Mutating a minibinder against an EthD domain-containing protein

The target, an EthD domain-containing protein from Pleosporales: MTGVLIVWAKLPDEAVDWYEQEYLPDMRSQFAQHTLHCEITQTGLEGQKVGVLDAPWPLCAIYEVENAREATAKCYEERNHPPAHLFKNRLADACFDVRTFVELKRWENEEWDNTDVSAIESVTCLEWAVPVDMQEEVFNFYTGTVVPLIMGSPEVLRLRILEVDNAITQRGSTLGTKDKKTVHTFLTIVEMESDEWPWDVVMELAEDKNWEKYFEKQDVKWSISTYLVKRAYTEADKPRSAG

The starting binder, 64 residues long: GRREYTEEELEENMSLLIRKIREYGKENPQTALLYKAAVYGMAERLTEVTGDPELANRYLKQIQ

The two are predicted to dock like this:
């Protein structure tokens, strides 16, 4: 089952070098061909907080995995956790939320070579959940109206709808599991070759009667955040200490 | 590729979103946040189109 592993993190400044030079390339080598290292942005919202996802942390790493259930199992292995000794110092106050998602549907820009991850400049994540008795009609609206509006923008490279498989937290040396009923069931990931959001899509949605019915009136529970891609990691990016 | 916007279109669209932000305020903060983000983007574009940052600021003050 194709999917993603996403790590949301809050780190003190003294942990950033380790995160970028050791953690990210090591995790990529264990899980994925490519990883996007992302940082939350307030594009156009200077001084105001963008919507808070279930994992409300400013760092977001997205690992494309071939099998989401295998990725879930690996997330419980100690070798895939930050080294325990770092939680005594530079990671003492660090927060990690590690989630695996199974991909349900994807749409891609036909002109984009999907192995060219360097083209991705920003990522928008929309978490959402809907009552079971409304799920079919909301999915029909979302895939029939919302997705085509978003994908009609030339800056959009890919849109994926995914479902949560597992949710793990790391708080200092303490590993926890979240009941997936306590997080949003669905995730939409939109990858763009620009940091300019397609504001005309927002305007068309704002005038759409079904968007009003489902999203503005909150029959669908949802949150949204946007991240800038700081760096893509590939197999050329080895951990500094590997050797 | 990006859609071009006139000054009039930007001002009409921002006014519509500002009305919805006021309507949803505290009751639907996610919708208000999304529309605020769009207004900030449109205000930036309005400054680029008109060369008048004071015009754009008049809209931004309405969503503070």
């Amino acid at each position: 089952m194709t999917g993603v592993l996403i790590v949301w993190a809050k780190l003190p400044d003294e942990a950033v070098d380790w995160y970028e030079q050791e953690y990210l390339p090591d995790m990529r080598s264990q899980f994925a061909q490519h990883t996007l290292h992302c940082e939350i942005t307030q594009t156009g919202l200077e001084g105001q907080k963008v919507g808070v996802l279930d994992a409300p942390w400013p760092l977001c790493a997205i690992y494309e995995v071939e099998n989401a259930r295998e990725a879930t199992a690996k997330c419980y292995e100690e070798r895939n956790h930050p080294p325990a000794h770092l939680f005594k110092n530079r990671l003492a106050d660090a927060c990690f939320d590690v989630r695996t998602f199974v991909e349900l549907k994807r749409w891609e820009n036909e002109e984009w070579d999907n192995t060219d991850v360097s083209a991705i400049e920003s990522v928008t994540c929309l978490e959402w959940a809907v009552p079971v008795d409304m799920q079919e009609e909301v999915f029909n609206f979302y895939t029939g109206t919302v997705v085509p509006l978003i994908m009609g923008s030339p800056e959009v490279l890919r849109l994926r709808i995914l479902e949560v498989d597992n949710a793990i937290t790391q708080r200092g040396s303490t590993l926890g599991t979240k009941d997936k009923k306590t997080v949003h069931t669905f995730l939409t990931i939109v990858e763009m070759e620009s940091d300019e959001w397609p504001w005309d899509v927002v305007m068309e949605l704002a005038e759409d009667k079904n968007w009003e019915k489902y999203f503005e009136k909150q029959d669908v529970k949802w949150s949204i955040s946007t991240y800038l891609v700081k760096r893509a990691y590939t197999e050329a990016d080895k951990p500094r200490s590997a050797g | 590729g990006r859609r071009e916007y006139t000054e009039e279109e930007l001002e009409e669209n921002m006014s519509l979103l500002i009305r919805k932000i006021r309507e949803y305020g505290k009751e639907n903060p996610q919708t208000a946040l999304l529309y605020k983000a769009a207004v900030y983007g449109m205000a930036e574009r309005l400054t680029e189109v008109t060369g008048d940052p004071e015009l754009a600021n008049r809209y931004l003050k309405q969503i503070q």

The site centres on a helical stretch of the target from Trp199 to Lys217, bordered by a strand at Trp222 to Ile224 and a loop around Leu45. The binder meets it with two helices and adjoining loops. All structures and outcomes here are model predictions, untested by experiment. Each mutant is made from, and compared with, the best design so far, called the incumbent.

True or false: K20V/N28R/Q30L raises predicted affinity? False; it falls sharply. The binder's Lys20, in the first helix, hydrogen-bonds to the backbone of target Ala206 and pairs with Glu216, and valine can do neither. Binder Arg28 gains a salt bridge to target Glu212 but gives up asparagine's hydrogen bonds, while Leu30 settles against target Trp211, Phe215 and Trp222. The whole pose shifts, so blame is hard to assign.

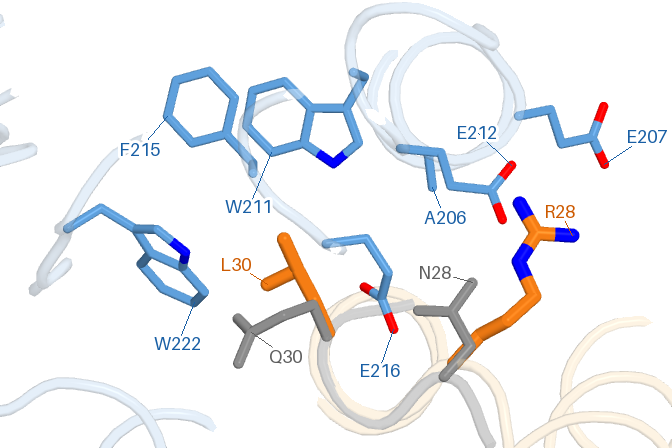
Q30L and N28R near target Trp211, Glu212 and Glu216, with the old binder laid onto the new pose, old side chains gray, new ones orange and target residues blue. Only one of the repeated predictions is pictured each time, with dashes for its possible hydrogen bonds; the text follows the consensus of the predictions, so the two can differ.

After N13Y/K20H/Q64Y, does predicted binding go down? No, it stays about level, and the incumbent remains. Binder His20 replaces the salt bridge to target Glu216 with a hydrogen bond, which may be an adequate substitute. Binder Tyr13 keeps the contact with target Met203 and adds Asp200, while position 64 has no lasting contact either way.

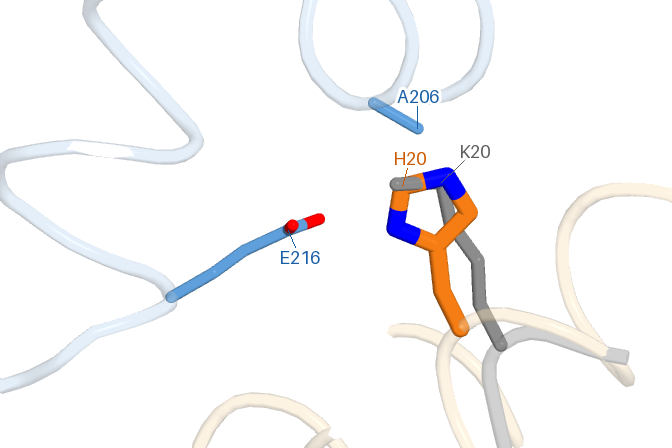
K20H beside target Ala206 and Glu216.

Is binding expected to get better or worse with Y24V/Q30N/A38G? Most likely neither, so the mutations are dropped. Binder Asn30 lies against target Trp222 and Ser223 as glutamine does, and adds a backbone hydrogen bond. Binder Val24 nearly loses touch with target Glu216, as does Gly38 with Trp199 and Val202. Either those contacts matter little or the gain offsets them.

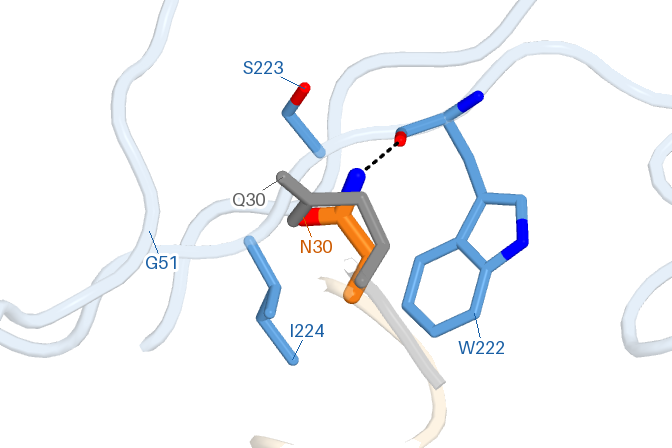
Q30N beside target Trp222, Ser223 and Ile224.

Does K20H/E27L/T31Y favour binding or disfavour it? The prediction disfavours it. Binder His20 again hydrogen-bonds to target Glu216. Binder Leu27 loses the main-chain hydrogen bond to target Gln218, and Tyr31 puts a large ring against target Glu216 and Trp222. Since K20H is tolerated in the earlier mutant, suspicion falls on its companions, though neither is tested alone.

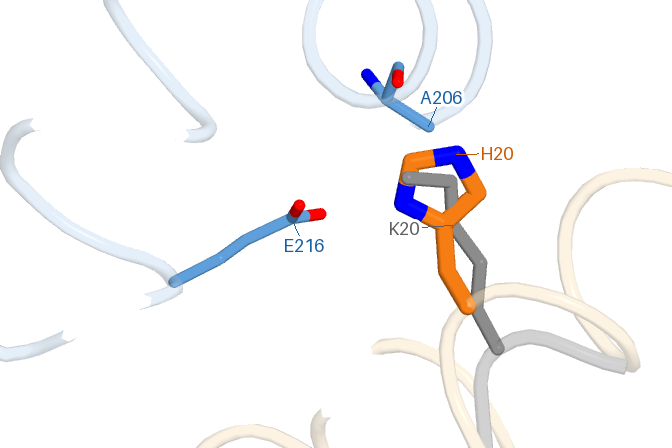
K20H with target Ala206 and Glu216.

Briefly, what does L33M/Y40R/M42F do to predicted binding? It improves it, and this mutant becomes the incumbent. All three positions lie in the binder's second helix. Flexible Met33 keeps the contact with target Leu45 and exchanges Val50 for Val52 and Ile224. Binder Arg40 trades tyrosine's packing for a hydrogen bond to the backbone of target Gly44. Binder Phe42 covers target Trp199 and Met203 as methionine did, and a rigid ring plausibly suits that hydrophobic surface. The credit belongs to the set.

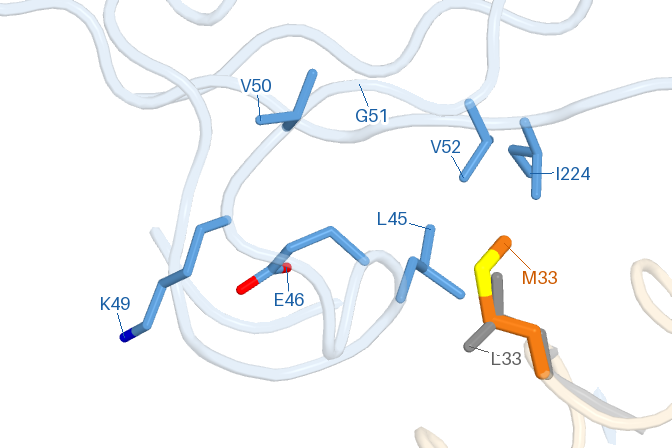
L33M among target Leu45, Val50, Val52 and Ile224.

True or false: L17M/E27R/Y35N boosts modelled affinity? False; it goes down. The binder's Tyr35 rests on target Val202, Ala206 and Glu216 while hydrogen-bonding to Trp211 and Glu216. Short asparagine only grazes Val202, the likeliest cause of the decline. Binder Met17 widens its contacts around target Met203, and Arg27 keeps the main-chain bond to target Gln218, but these evidently do not compensate.

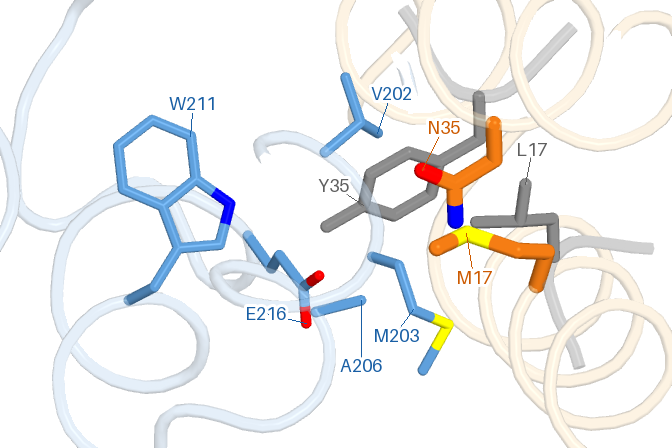
Y35N and L17M near target Val202, Met203, Ala206, Trp211 and Glu216.

Does Y5S/N28F/F42H lower predicted binding? No, it is roughly unchanged, and the incumbent stands. Binder Tyr5 has little contact left to lose. Binder Phe28, between the helices, swaps hydrogen bonds to the target backbone for packing on Lys217 and Gln218. His42 still covers target Trp199 and Met203, suggesting that another flat ring can serve there.

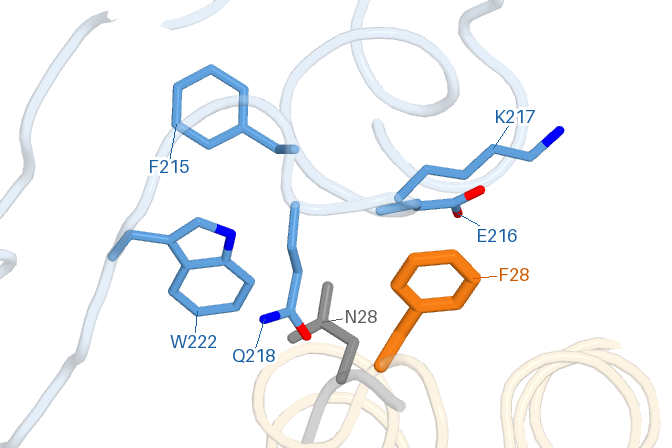
N28F beside target Phe215, Glu216, Lys217 and Gln218.

Is computed binding better or worse with N13M/L17M/K20R? Much worse. Both new binder methionines touch target Met203, like the residues they replace. Binder Arg20 retains the hydrogen bond to target Ala206 and the salt bridge to Glu216, but no longer packs against them. Binder Tyr24 also loses its hydrogen bond to that glutamate. These modest changes do not explain so large a drop.

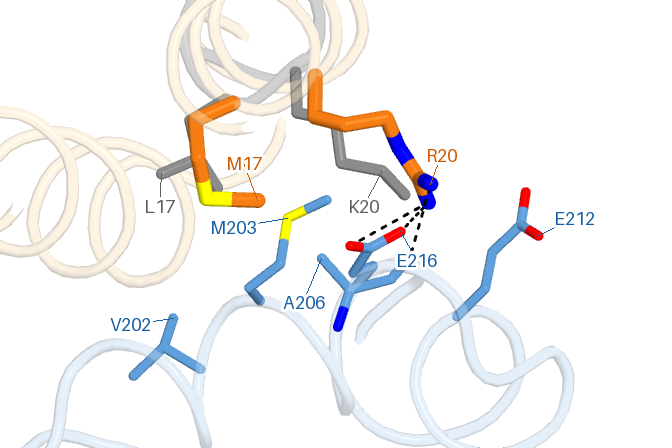
K20R and L17M near target Met203, Ala206 and Glu216.

Does the model favour or disfavour N13K/Y35E/G41I? It disfavours it. Binder Glu35 loses the tyrosine's packing and hydrogen bonds and brings a negative charge close to target Glu216, where repulsion is likely. That seems to outweigh a new salt bridge from binder Lys13 to target Glu207 and new packing of binder Ile41 on target Trp199.

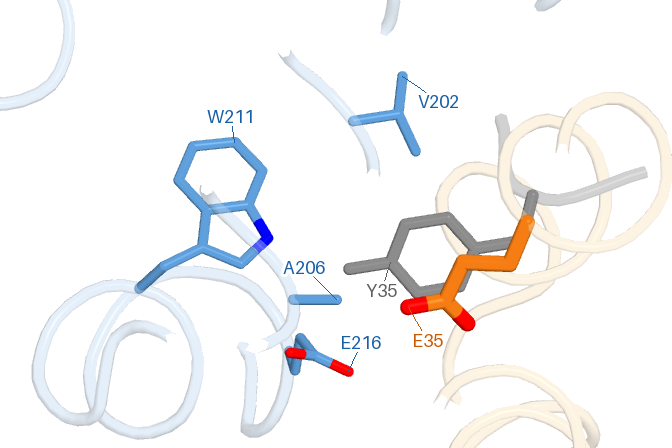
Y35E among target Val202, Ala206, Trp211 and Glu216.

In short, how does L34V/A37D/F42L affect predicted binding? It impairs it severely. Binder Val34 still reaches target Val202 and Trp222, though with a smaller side chain. Binder Asp37 sets a charge against target Trp199, and Leu42 loses that tryptophan, keeping only Met203. Binder Leu16 and Leu17 also slip off target Met203. Burying a carboxylate while thinning the hydrophobic packing is a plausible explanation.

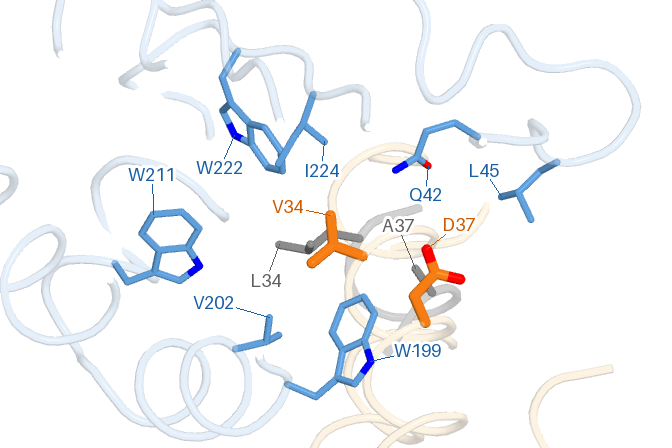
L34V and A37D near target Trp199, Val202 and Trp222.

True or false: G1Q/R2P/K20E increases expected affinity? False; it decreases. Binder Glu20 forfeits lysine's bonds to target Ala206 and Glu216 and puts like charges side by side, probably at a cost. Binder Pro2 also removes a salt bridge to target Glu196, so the charge reversal may not act alone. Position 1 hardly meets the target before or after.

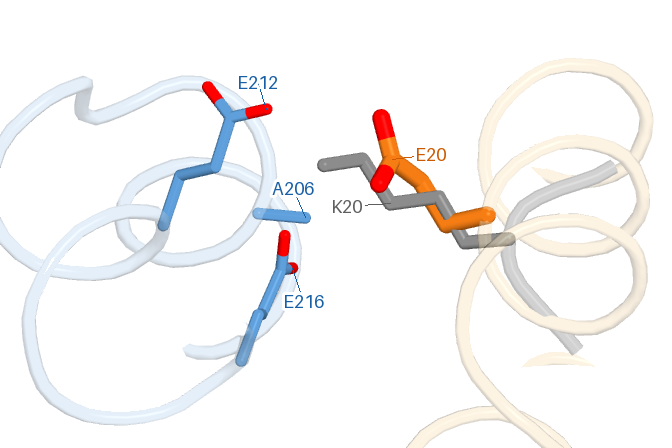
K20E beside target Ala206, Glu212 and Glu216.

After L34A/Y35F/F42Y, does modelled binding fall? Yes, it does. Binder Phe35 preserves the ring's packing but lacks the hydroxyl that bonds to target Trp211 and Glu216, and binder Ala34 no longer reaches target Val202. Binder Tyr42 keeps its packing and adds a hydrogen bond to the backbone of target Trp199. The result hints that position 35 needs its hydroxyl, although the shortened side chain next door could also be responsible.

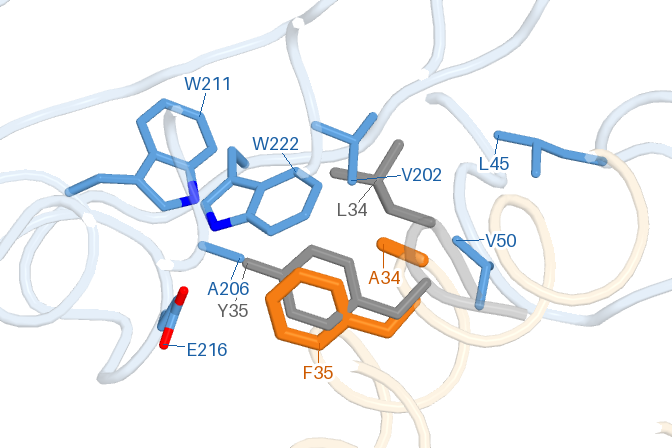
Y35F and L34A near target Val202, Trp211, Glu216 and Trp222.

Is binding predicted to be better or worse with R3Q/A37G/G41A? Better, and this mutant takes over as the incumbent. Binder Gln3 stays against target Asp200 and adds a main-chain hydrogen bond to it. Binder Gly37 largely withdraws from target Trp199 while Ala41, a turn along, moves in, perhaps seating the helix better. Elsewhere, binder Lys20 gains a second salt bridge, to target Glu212, and Tyr24 moves its hydrogen bond from target Glu216 to Glu212. No single mutation can be credited.

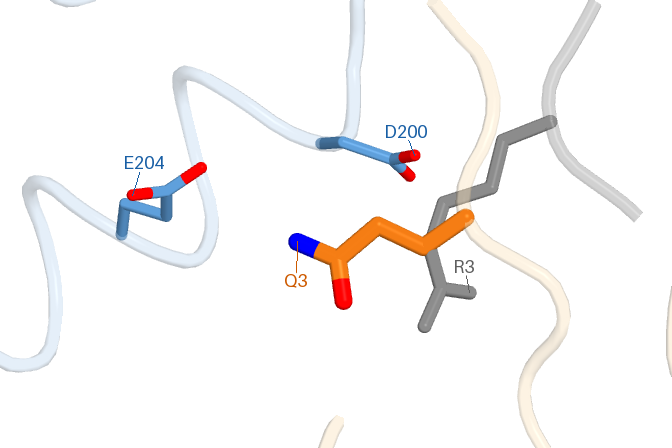
R3Q beside target Asp200 and Glu204.

Does Q30R/M33Q/F42V favour or disfavour predicted binding? It strongly disfavours it. Binder Arg30 hydrogen-bonds to target Ser223 in place of the Ile224 backbone. Position 33, by now marginal, stays so as glutamine. Binder Val42 touches target Trp199 but abandons Met203, and binder Lys20 and Tyr24 lose their new links to target Glu212. Losing the ring at 42 may matter, as the leucine mutant also suggests.

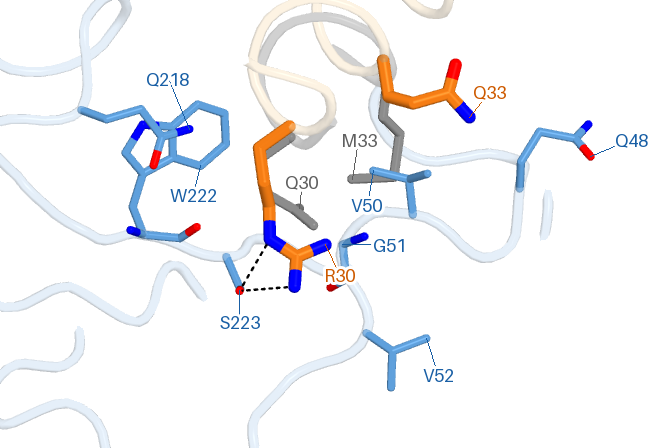
Q30R and M33Q near target Gln48, Trp222 and Ser223.

In brief, what is the computed effect of L16E/A41M/R45P on binding? It weakens it. Binder Glu16 still lies on target Met203, but now offers a charge to a hydrophobic partner, with target Glu207 nearby. Binder Met41 keeps the contact with target Trp199. Binder Pro45 loses arginine's salt bridge to target Asp200 and may distort the helix, since proline cannot donate a backbone hydrogen bond.

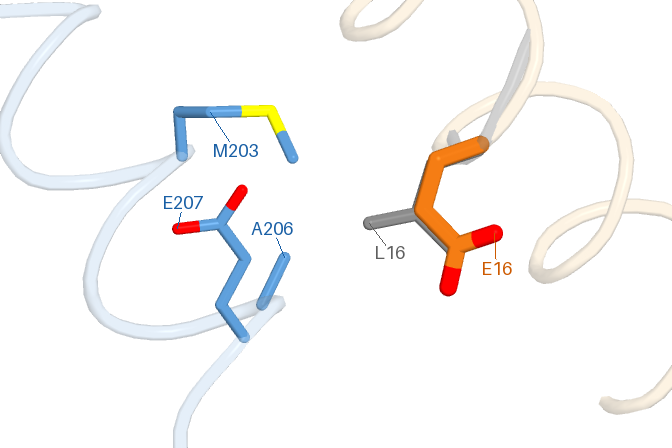
L16E near target Met203, Ala206 and Glu207.

The best design overall carries R3Q/L33M/A37G/Y40R/G41A/M42F. It is predicted to bind far better than the start, with a confidently modelled interface.

Its sequence: GRQEYTEEELEENMSLLIRKIREYGKENPQTAMLYKGAVRAFAERLTEVTGDPELANRYLKQIQ

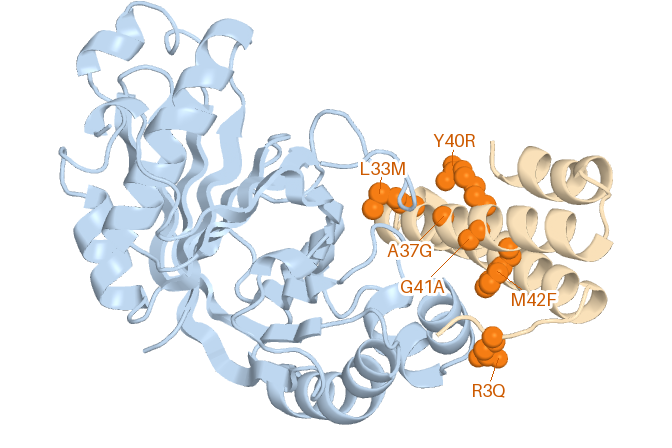
The final complex, with the target pale blue, the binder pale orange and side chains that differ from the start as orange spheres.

The predictions favour a binder that covers the target's Trp199, Val202, Met203 and Ala206 with hydrophobic side chains: leucines at binder positions 16, 17 and 34, small residues at 37, 38 and 41, and a flat ring such as phenylalanine at 42. They favour tyrosine at 35, which both packs and hydrogen-bonds to target Trp211 and Glu216. For the acidic rim, the best design offers Lys20 to target Glu212 and Glu216, Arg40 to target Glu46 and Arg45 to target Asp200, while a neutral amide at binder position 30 suits the target's strand.

The changes to avoid are acids at binder positions 16, 20, 35 and 37, smaller side chains at 34 and 35, leucine or valine at 42, and proline in the second helix. Arginine is not a safe stand-in for Lys20 either. Because every mutant combines several mutations, each of these preferences remains an inference.